# Varying an antibody against a DUF4325 domain-containing protein

The target was a DUF4325 domain-containing protein from Hyphomicrobiales: MRTLSIATDFSRYPGPRYRRNGEFSGQAFREEKLIPALKEVQASGEVLIVILDDVAGYGSSFLEEAFGGLIREGFSEADLKRHLRIEAHTSRFKHHKKRAETYVADAAARSLLPKP

The starting antibody Fv, numbered sequentially along each chain: VH: EVQLVESGGGLVQPGGSLRLSCAASGFTFSKSYMNWVRQAPGKGLEWVGEIATSKLSYTTHYAESVKGRFTISRDDSKNSLYLQMNSLKTEDTAVYYCARPGVFYDLSSGYETQMAPWGQGTTVTVSS VL: DIVMTQTPLSLSVTPGQPASISCKSSQSGVNGGTPLDVNWVLQKPGQSPQRLIYENSDRLSGVPDRFSGSGSGTDFTLKISRVEAEDVGVYYCMQNDDLLTFGQGTKLEIK

Modelled complex:
């Protein structure tokens, strides 16, 4: 198992959606930390645990870009269920886990819709 | 507190040149994309261009109406953004704002959602 | 480029009455699969623009709760529950998910 803590491995102050919008963006986290770690655990057959606790807070755009963005970058929902766990251990952060999981599911649902 | 202060505007003739400056404070300038936005008299807001950070090699993009005539640059050591305007036309007459349009969560000031305020702008008048 | 289209372009409101401004985007996000984050700004007469709403519905600190934003996909709305004299000005929707673009503006007047 491999652990990735947003608070200690990225930022205690997660920012907006894109790098153009500011520091510590969901895009930056996904590209610089999340995808590299996820590719490593895919290759080794392990599970990546992403810990949401101990930051000041999350905006919806950060979580959606970080986790929904995995689907847009080509990871399947099946790959993510096999290799990714999103965890929040304190009551203050448990709703962010549910938000992140919903964003993955919503992004996956949108990717299955036929293009008109 | 976040501040953006534009300067360098004035009256120029068509075909002339002018250089605008923007002094930034209260946020991590070097980690922020910066933009120029203008507003012609009685008109709406119009994007002029953007410049990325050093991590992205200061890549720039411009509105088609100014491409080839305007150049955006920055000096991260002085927290300053610049707009070099060449071959000016009467349609370039506007109030020019430097802008940081995104929302950011500033680590140095705590947890407040920062309002990215617009400065007062600097007026450029291109007229014969 | 993501085109932002506002309606109406002008609005006259009796003080104390509600106001509603619509903004439509040419696509739902960058590539069409990314949610679009819409901001609302107000430019009061003789002043620079000021931001009111970010990420579609979140008010900035100091913005009265009579302002509310909503929307998803390509349809976004700013509402003022009870218009006050200080609310006059031009309202713009804008996005910076891609290259920065603005709606045409909606001029709010007191009548």
């Amino acid at each position: 198992m491999r652990t990735l803590s947003i608070a200690t491995d990225f930022s205690r102050y997660p920012g907006p959606r894109y790098r153009r919008n500011g520091e510590f963006s969901g895009q930056a986290f996904r590209e610089e930390k999340l995808i590299p770690a996820l590719k490593e655990v895919q290759a080794s057959g392990e599970v990546l645990i992403v810990i949401l606790d101990d930051v000041a807070g999350y905006g919806s755009s950060f979580l959606e870009e970080a986790f929904g963005g995995l689907i847009r970058e080509g990871f399947s929902e099946a790959d993510l269920k096999r290799h990714l766990r999103i965890e929040a251990h304190t009551s203050r952060f448990k709703h962010h886990k549910k938000r992140a999981e919903t964003y993955v599911a919503d992004a996956a649902a949108r990717s299955l819709l036929p293009k008109p | 507190e976040v501040q953006l202060v534009e300067s360098g505007g004035g009256l120029v003739q068509p075909g002339g040149s002018l250089r605008l400056s923007c002094a930034a404070s209260g946020f991590t300038f070097s980690k922020s994309y910066m933009n120029w936005v203008r507003q012609a008299p009685g008109k709406g807001l119009e994007w002029v261009g953007e410049i990325a950070t050093s991590k992205l090699s200061y890549t720039t993009h411009y509105a088609e109406s100014v491409k080839g005539r305007f150049t955006i640059s920055r000096d991260d050591s002085k927290n300053s953004l610049y707009l070099q305007m060449n071959s000016l036309k009467t349609e370039d007459t506007a109030v020019y704002y430097c802008a940081r349009p995104g929302v950011f969560y500033d680590l140095s000031s705590g947890y407040e959602t920062q309002m990215a305020p617009w400065g007062q702008g600097t007026t450029v008048t291109v007229s014969s | 480029d993501i085109v932002m289209t506002q309606t109406p372009l002008s609005l006259s409101v009796t003080p104390g009455q509600p106001a509603s401004i619509s903004c439509k985007s040419s696509q739902s996000g960058v590539n069409g699969g990314t949610p679009l984050d819409v901001n609302w700004v107000l430019q009061k007469p003789g002043q620079s623009p000021q931001r009111l709403i970010y990420e579609n519905s979140d008010r900035l600190s100091g913005v009265p709760d009579r302002f509310s934003g909503s929307g998803s996909g390509t349809d976004f709305t700013l509402k003022i529950s009870r218009v006050e004299a200080e609310d006059v000005g031009v309202y713009y929707c804008m996005q910076n998910d891609d290259l920065l673009t603005f709606g045409q503006g909606t001029k709010l007047e007191i009548k």

All structures and binding outcomes here came from building and assessing computer models, not from measurement.

## Trial 1: Light Asp98Leu

The light Asp98Leu variant's predicted engagement with the target remained about steady. The aspartate had only grazed target Arg20, whereas the leucine and light Asn96 both formed backbone hydrogen bonds to it. These brought no clear benefit, and the starting design remained the current lead.

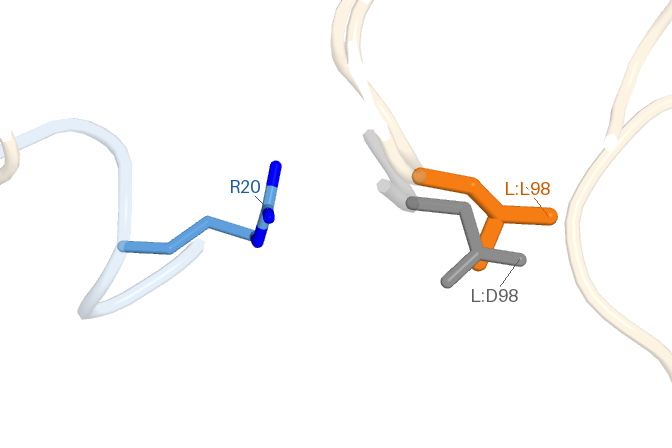
Light Asp98Leu beside target Arg20, with the old side chain gray, the new one orange and the target blue. Dashes in these pictures mark polar contacts in a single prediction; only those that persist from model to model count as bonds in the text.

## Trial 2: Light Asp37Lys

The model said light Asp37Lys strengthened the interface, making this the current lead. A salt bridge to target Arg17 disappeared, and the lysine found no stable partner. Elsewhere, heavy Lys31 settled against target Phe24 and light Asn31 against target Tyr18, while heavy Lys55 traded its salt bridge with target Glu32 for packing. Any benefit may have been indirect, since the local contacts did not explain it.

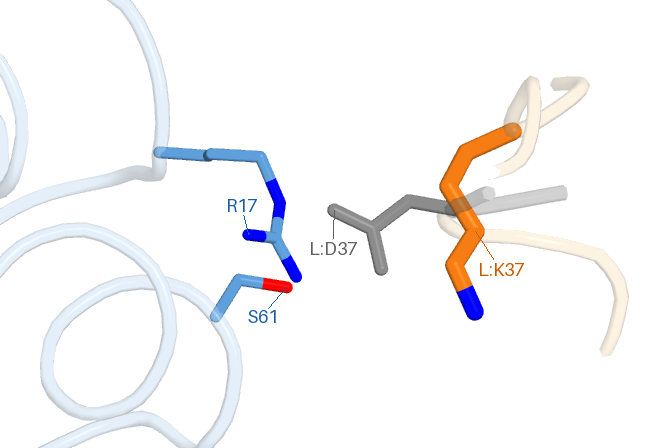
Light Asp37Lys with target Arg17 and Ser61.

## Trial 3: Heavy Phe27Leu and light Asn96Met

Heavy Phe27Leu and light Asn96Met, placed in the current lead, shifted predicted binding very unfavorably. Heavy Phe27 had only brushed target Glu23, but light Asn96 had rested against target Arg20 and hydrogen-bonded with its backbone and with target Asn21. The variant could not be placed reliably. Losing the small polar asparagine was a plausible cause, though neither mutation was tested alone.

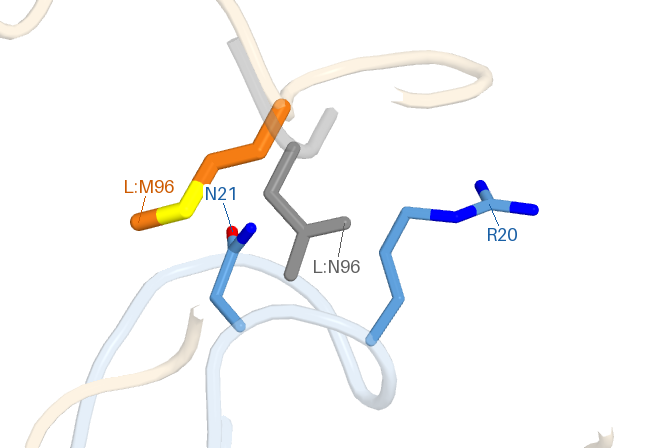
Light Asn96Met with target Arg20 and Asn21.

## Trial 4: Heavy Glu50Gln and light Thr34Asp

The variant with heavy Glu50Gln and light Thr34Asp was predicted to bind far less strongly. Heavy Glu50 had formed a salt bridge with target Arg20, and light Thr34 had lain against target Arg17. Neutral glutamine cannot keep that charge pairing, which may have mattered, but no dependable complex emerged to show either mutation's effect.

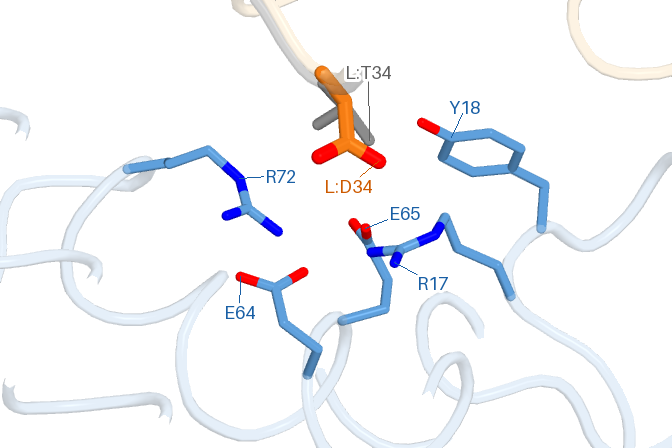
Light Thr34Asp laid onto the earlier design's pose, with target Arg17, Tyr18, Glu64, Glu65 and Arg72.

## Trial 5: Light Val30Thr and Asn96Val

With light Val30Thr and Asn96Val, modelled recognition of the target was far poorer than in the current lead. Threonine added a hydroxyl where light Val30 had packed against target Tyr18, and valine put a branched, nonpolar group beside target Arg20 and Asn21. The new contacts were too uncertain to read. Both hydrophobic replacements of light Asn96 had now accompanied large losses, each alongside another mutation.

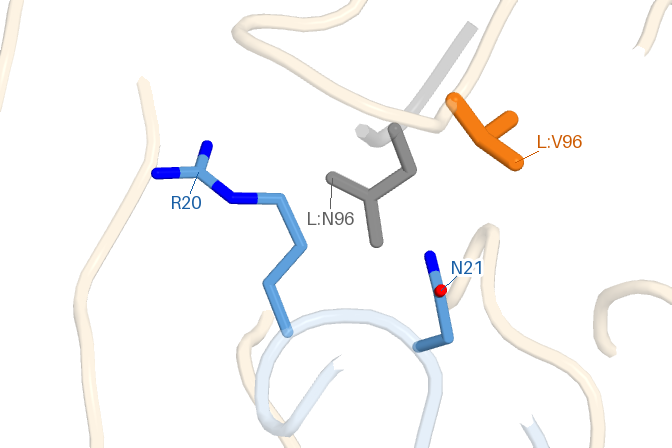
Light Asn96Val with target Arg20 and Asn21.

## Trial 6: Heavy Tyr105Leu and light Asp97Asn

Heavy Tyr105Leu and light Asp97Asn were evaluated together for their effect on binding, and the prediction was strongly unfavorable. Heavy Tyr105 had leaned on target Tyr13, and light Asp97 on target Tyr18. The pair removed an aromatic ring and a negative charge. With no trustworthy arrangement for the variant, this trial could not separate the two losses.

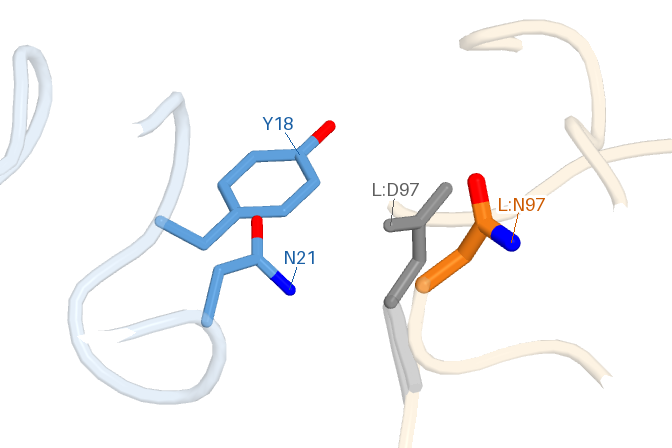
Light Asp97Asn laid onto the earlier design's pose, with target Tyr18 and Asn21.

## Trial 7: Heavy Lys31Ser and light Thr34Gly

With heavy Lys31Ser and light Thr34Gly, predicted engagement intensified, and both mutations entered the current lead. The lysine had packed against target Glu23 and Phe24; the serine kept the Glu23 contact and added a hydrogen bond to it. The glycine gave up threonine's contact with target Arg17 for a backbone hydrogen bond to target Tyr18, perhaps through greater flexibility.

Heavy Lys55 also regained its salt bridge to target Glu32, while light Asn31 let go of target Tyr18. Either mutation could have driven the gain.

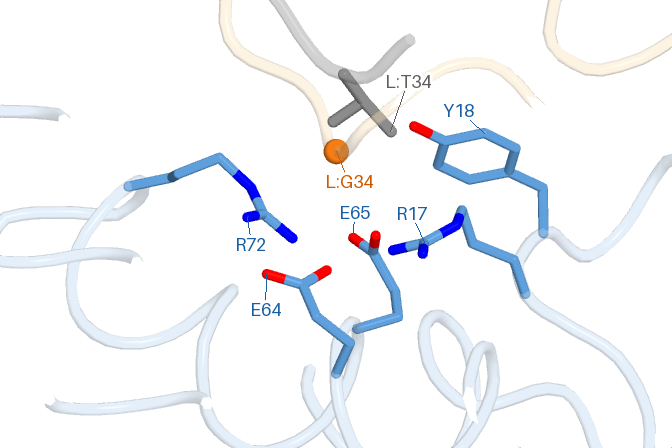
Light Thr34Gly with target Arg17, Tyr18, Glu64, Glu65 and Arg72.

## Trial 8: Heavy Tyr105Leu

The model said heavy Tyr105Leu alone left the interface about as strong, and it was not kept. The tyrosine had no consistent contact in the current lead, while the leucine reached target Tyr13. This tolerance pointed to light Asp97Asn as the likelier problem in trial 6, although the backgrounds differed.

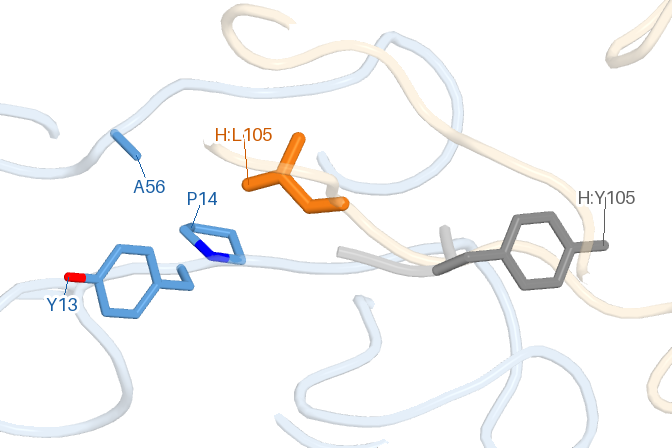
Heavy Tyr105Leu with target Tyr13, Pro14 and Ala56, the old binder laid onto the new pose.

## Trial 9: Heavy Tyr111Thr and light Asn96Asp

Adding heavy Tyr111Thr and light Asn96Asp to the current lead shifted computed binding unfavorably. The tyrosine had rested on target Gly57, but the shorter threonine made no lasting contact. The aspartate kept the backbone hydrogen bond to target Asn21 but lost asparagine's packing against target Arg20. New contacts from light Glu55 to target Ser60 and Ser61 apparently did not compensate.

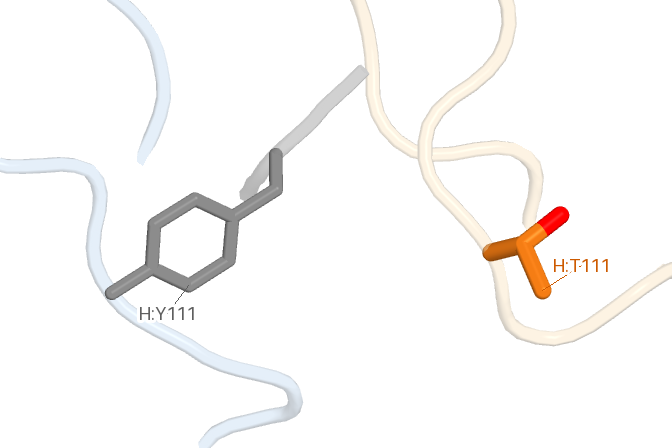
Heavy Tyr111Thr, the old binder laid onto the new pose, with no target residue close enough to draw.

## Trial 10: Heavy Val103Tyr and light Lys37Asp

The variant with heavy Val103Tyr and light Lys37Asp was expected to bind more strongly, and it became the current lead. The valine had hardly reached target Pro16 and Asn21. Tyrosine packed against that proline, a common partner for aromatic rings, and made a backbone-to-backbone hydrogen bond with the asparagine.

Light Lys37Asp reversed trial 2, replacing marginal contacts with the original salt bridge to target Arg17. Heavy Tyr105 also met target Tyr13, and light Pro35 met target Glu64. Because lysine had earlier outranked aspartate, the new tyrosine seemed the likelier contributor, but no variant isolated it.

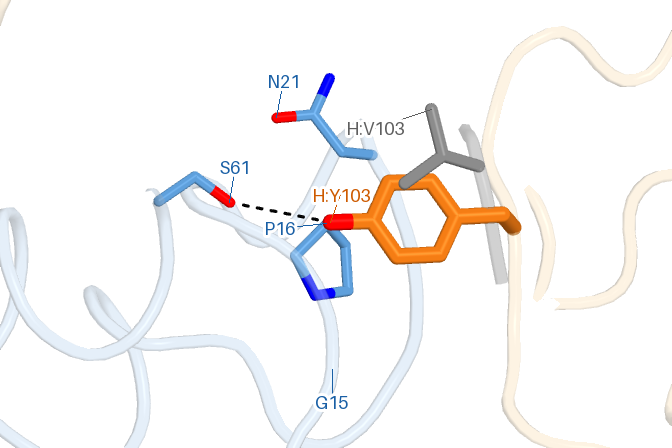
Heavy Val103Tyr with target Gly15, Pro16, Asn21 and Ser61.

## Trial 11: Light Asp97Val

In the light Asp97Val variant, predicted recognition was far poorer than in the current lead. Valine still packed against target Tyr18 and even added a backbone hydrogen bond to target Arg20. However, light Pro35 moved from target Glu64 to Arg17 and Tyr18, heavy Tyr105 left target Tyr13, and light Glu55 lost its bond to the backbone of target Ser61. The aspartate may have helped position the wider interface.

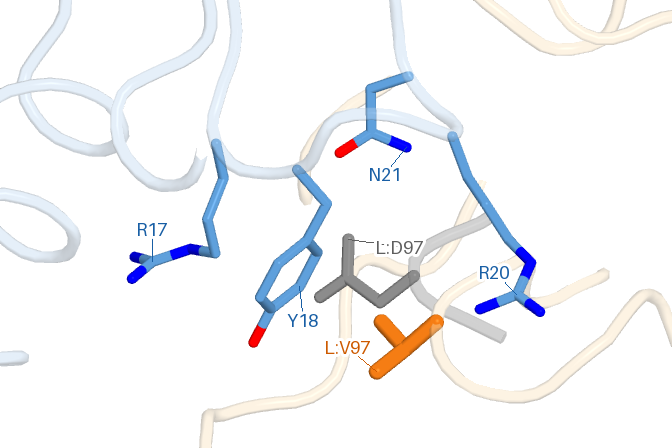
Light Asp97Val with target Arg17, Tyr18, Arg20 and Asn21.

## Trial 12: Light Asp97Arg

Light Asp97Arg was assessed for its effect on binding, and the computed call was strongly unfavorable. Like valine, arginine retained the contact with target Tyr18 and gained a backbone bond to target Arg20. Light Pro35 shifted again, and light Gly34 lost its hydrogen bond to target Tyr18. A preference for negative charge beside this arginine-rich target loop would fit all three replacements of light Asp97, although that aspartate showed no salt bridge.

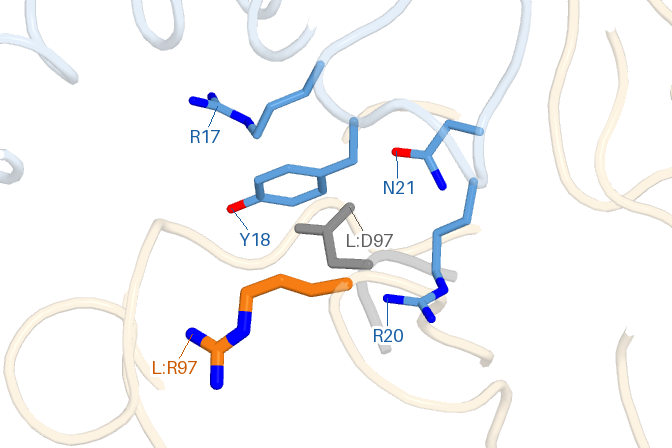
Light Asp97Arg with target Arg17, Tyr18, Arg20 and Asn21.

## Trial 13: Heavy Tyr111Leu and light Gly32Leu

With heavy Tyr111Leu and light Gly32Leu, modelled engagement faded. The heavy-chain leucine lost tyrosine's contact with target Ala56. The light-chain leucine merely skimmed target Arg72, as glycine had, along with target Lys115. As in trial 9, shortening heavy Tyr111 may have cost useful reach, though replacing a flexible glycine could also have hurt.

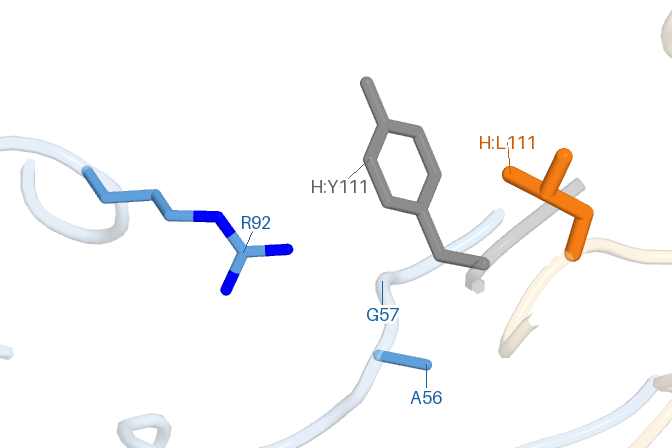
Heavy Tyr111Leu with target Ala56, Gly57 and Arg92.

## Trial 14: Heavy Ser31Lys and Tyr103Phe

According to the model, heavy Ser31Lys and Tyr103Phe left interface strength about unchanged, so the current lead stood. Lysine replaced serine's hydrogen bond to target Glu23 with a salt bridge. Phenylalanine preserved the contacts with target Pro16 and Asn21 and also touched target Gly15. This suggested that tyrosine's hydroxyl was dispensable here.

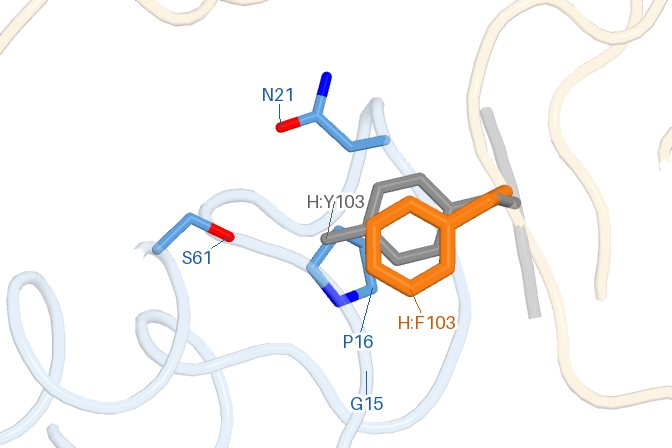
Heavy Tyr103Phe with target Gly15, Pro16, Asn21 and Ser61.

## Trial 15: Light Pro35Asn

Light Pro35Asn, placed in the current lead, shifted predicted binding sharply for the worse. Proline had sat against target Glu64, while asparagine only grazed target Arg17. Hydrogen bonds from light Gly34 to target Tyr18 and heavy Ser31 to target Glu23 vanished, and gains including a salt bridge from heavy Arg100 to target Glu23 did not compensate. Proline's rigid ring may have held its loop in a useful shape.

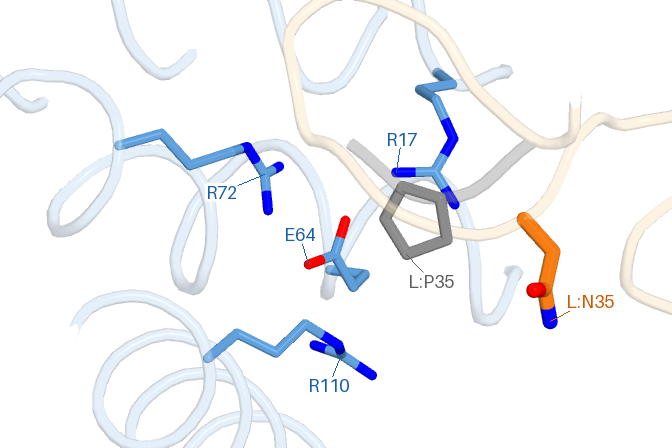
Light Pro35Asn with target Arg17, Glu64, Arg72 and Arg110.

## Trial 16: Heavy Leu107Trp and light Glu55Gln

The variant with heavy Leu107Trp and light Glu55Gln was predicted to bind much less strongly. Tryptophan lay against target Tyr13 as leucine had, and glutamine preserved glutamate's packing and hydrogen bonds with target Ser61. Light Asp37 even gained a bond to that serine. The contacts did not explain the drop, leaving added bulk and lost charge as possibilities.

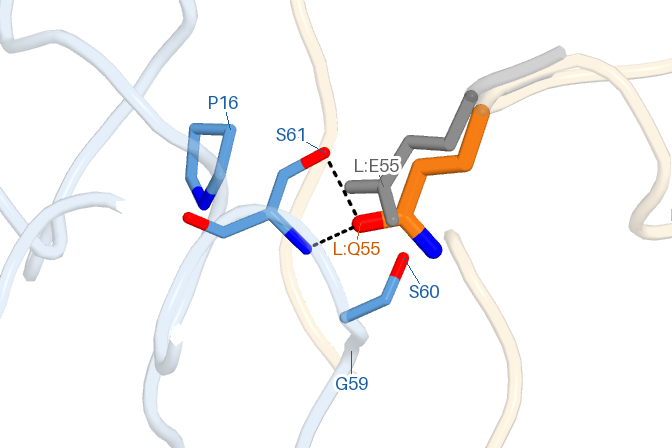
Light Glu55Gln with target Pro16, Gly59, Ser60 and Ser61.

## The overall best and what the target wants

The best design came from trial 10. It differed from the start by heavy Lys31Ser, heavy Val103Tyr and light Thr34Gly, and it ranked far higher, with a confidently predicted interface.

Its sequence: VH: EVQLVESGGGLVQPGGSLRLSCAASGFTFSSSYMNWVRQAPGKGLEWVGEIATSKLSYTTHYAESVKGRFTISRDDSKNSLYLQMNSLKTEDTAVYYCARPGYFYDLSSGYETQMAPWGQGTTVTVSS VL: DIVMTQTPLSLSVTPGQPASISCKSSQSGVNGGGPLDVNWVLQKPGQSPQRLIYENSDRLSGVPDRFSGSGSGTDFTLKISRVEAEDVGVYYCMQNDDLLTFGQGTKLEIK

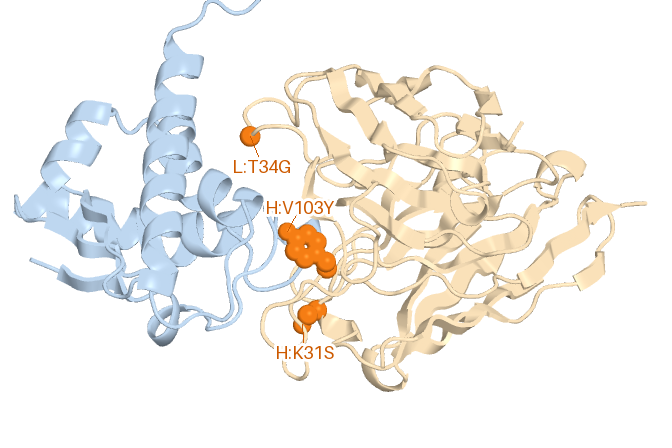
The whole final complex, with the target pale blue, the binder pale orange and side chains that differ from the start as orange spheres.

The predictions favored a binder that met the target's Tyr13 to Glu23 stretch with acids and rings. Among the acids, heavy Glu50 paired with target Arg20, and light Asp97 sat against target Tyr18. Light Asp37 paired with target Arg17, although lysine did better there in an earlier background.

The favored packing came from tyrosine or phenylalanine at heavy 103 against target Pro16, heavy Tyr33 against target Arg20, and heavy Tyr111 reaching target Ala56. Heavy Tyr105 and Leu107 covered target Tyr13, with leucine tolerated at heavy 105 in an earlier lead. Serine or lysine at heavy 31 suited target Glu23. On the light chain, Gly34 and Asn96 offered backbone hydrogen bonds to target Tyr18 and Asn21, Pro35 rested on target Glu64, and Glu55 bonded to target Ser61.

The predictions argued most directly against replacing light Asp97 or Pro35, where single mutations caused large losses. Paired mutations gave less certain warnings against making light 96 hydrophobic, shortening heavy Tyr111, enlarging heavy Leu107, or neutralizing heavy Glu50 or light Glu55.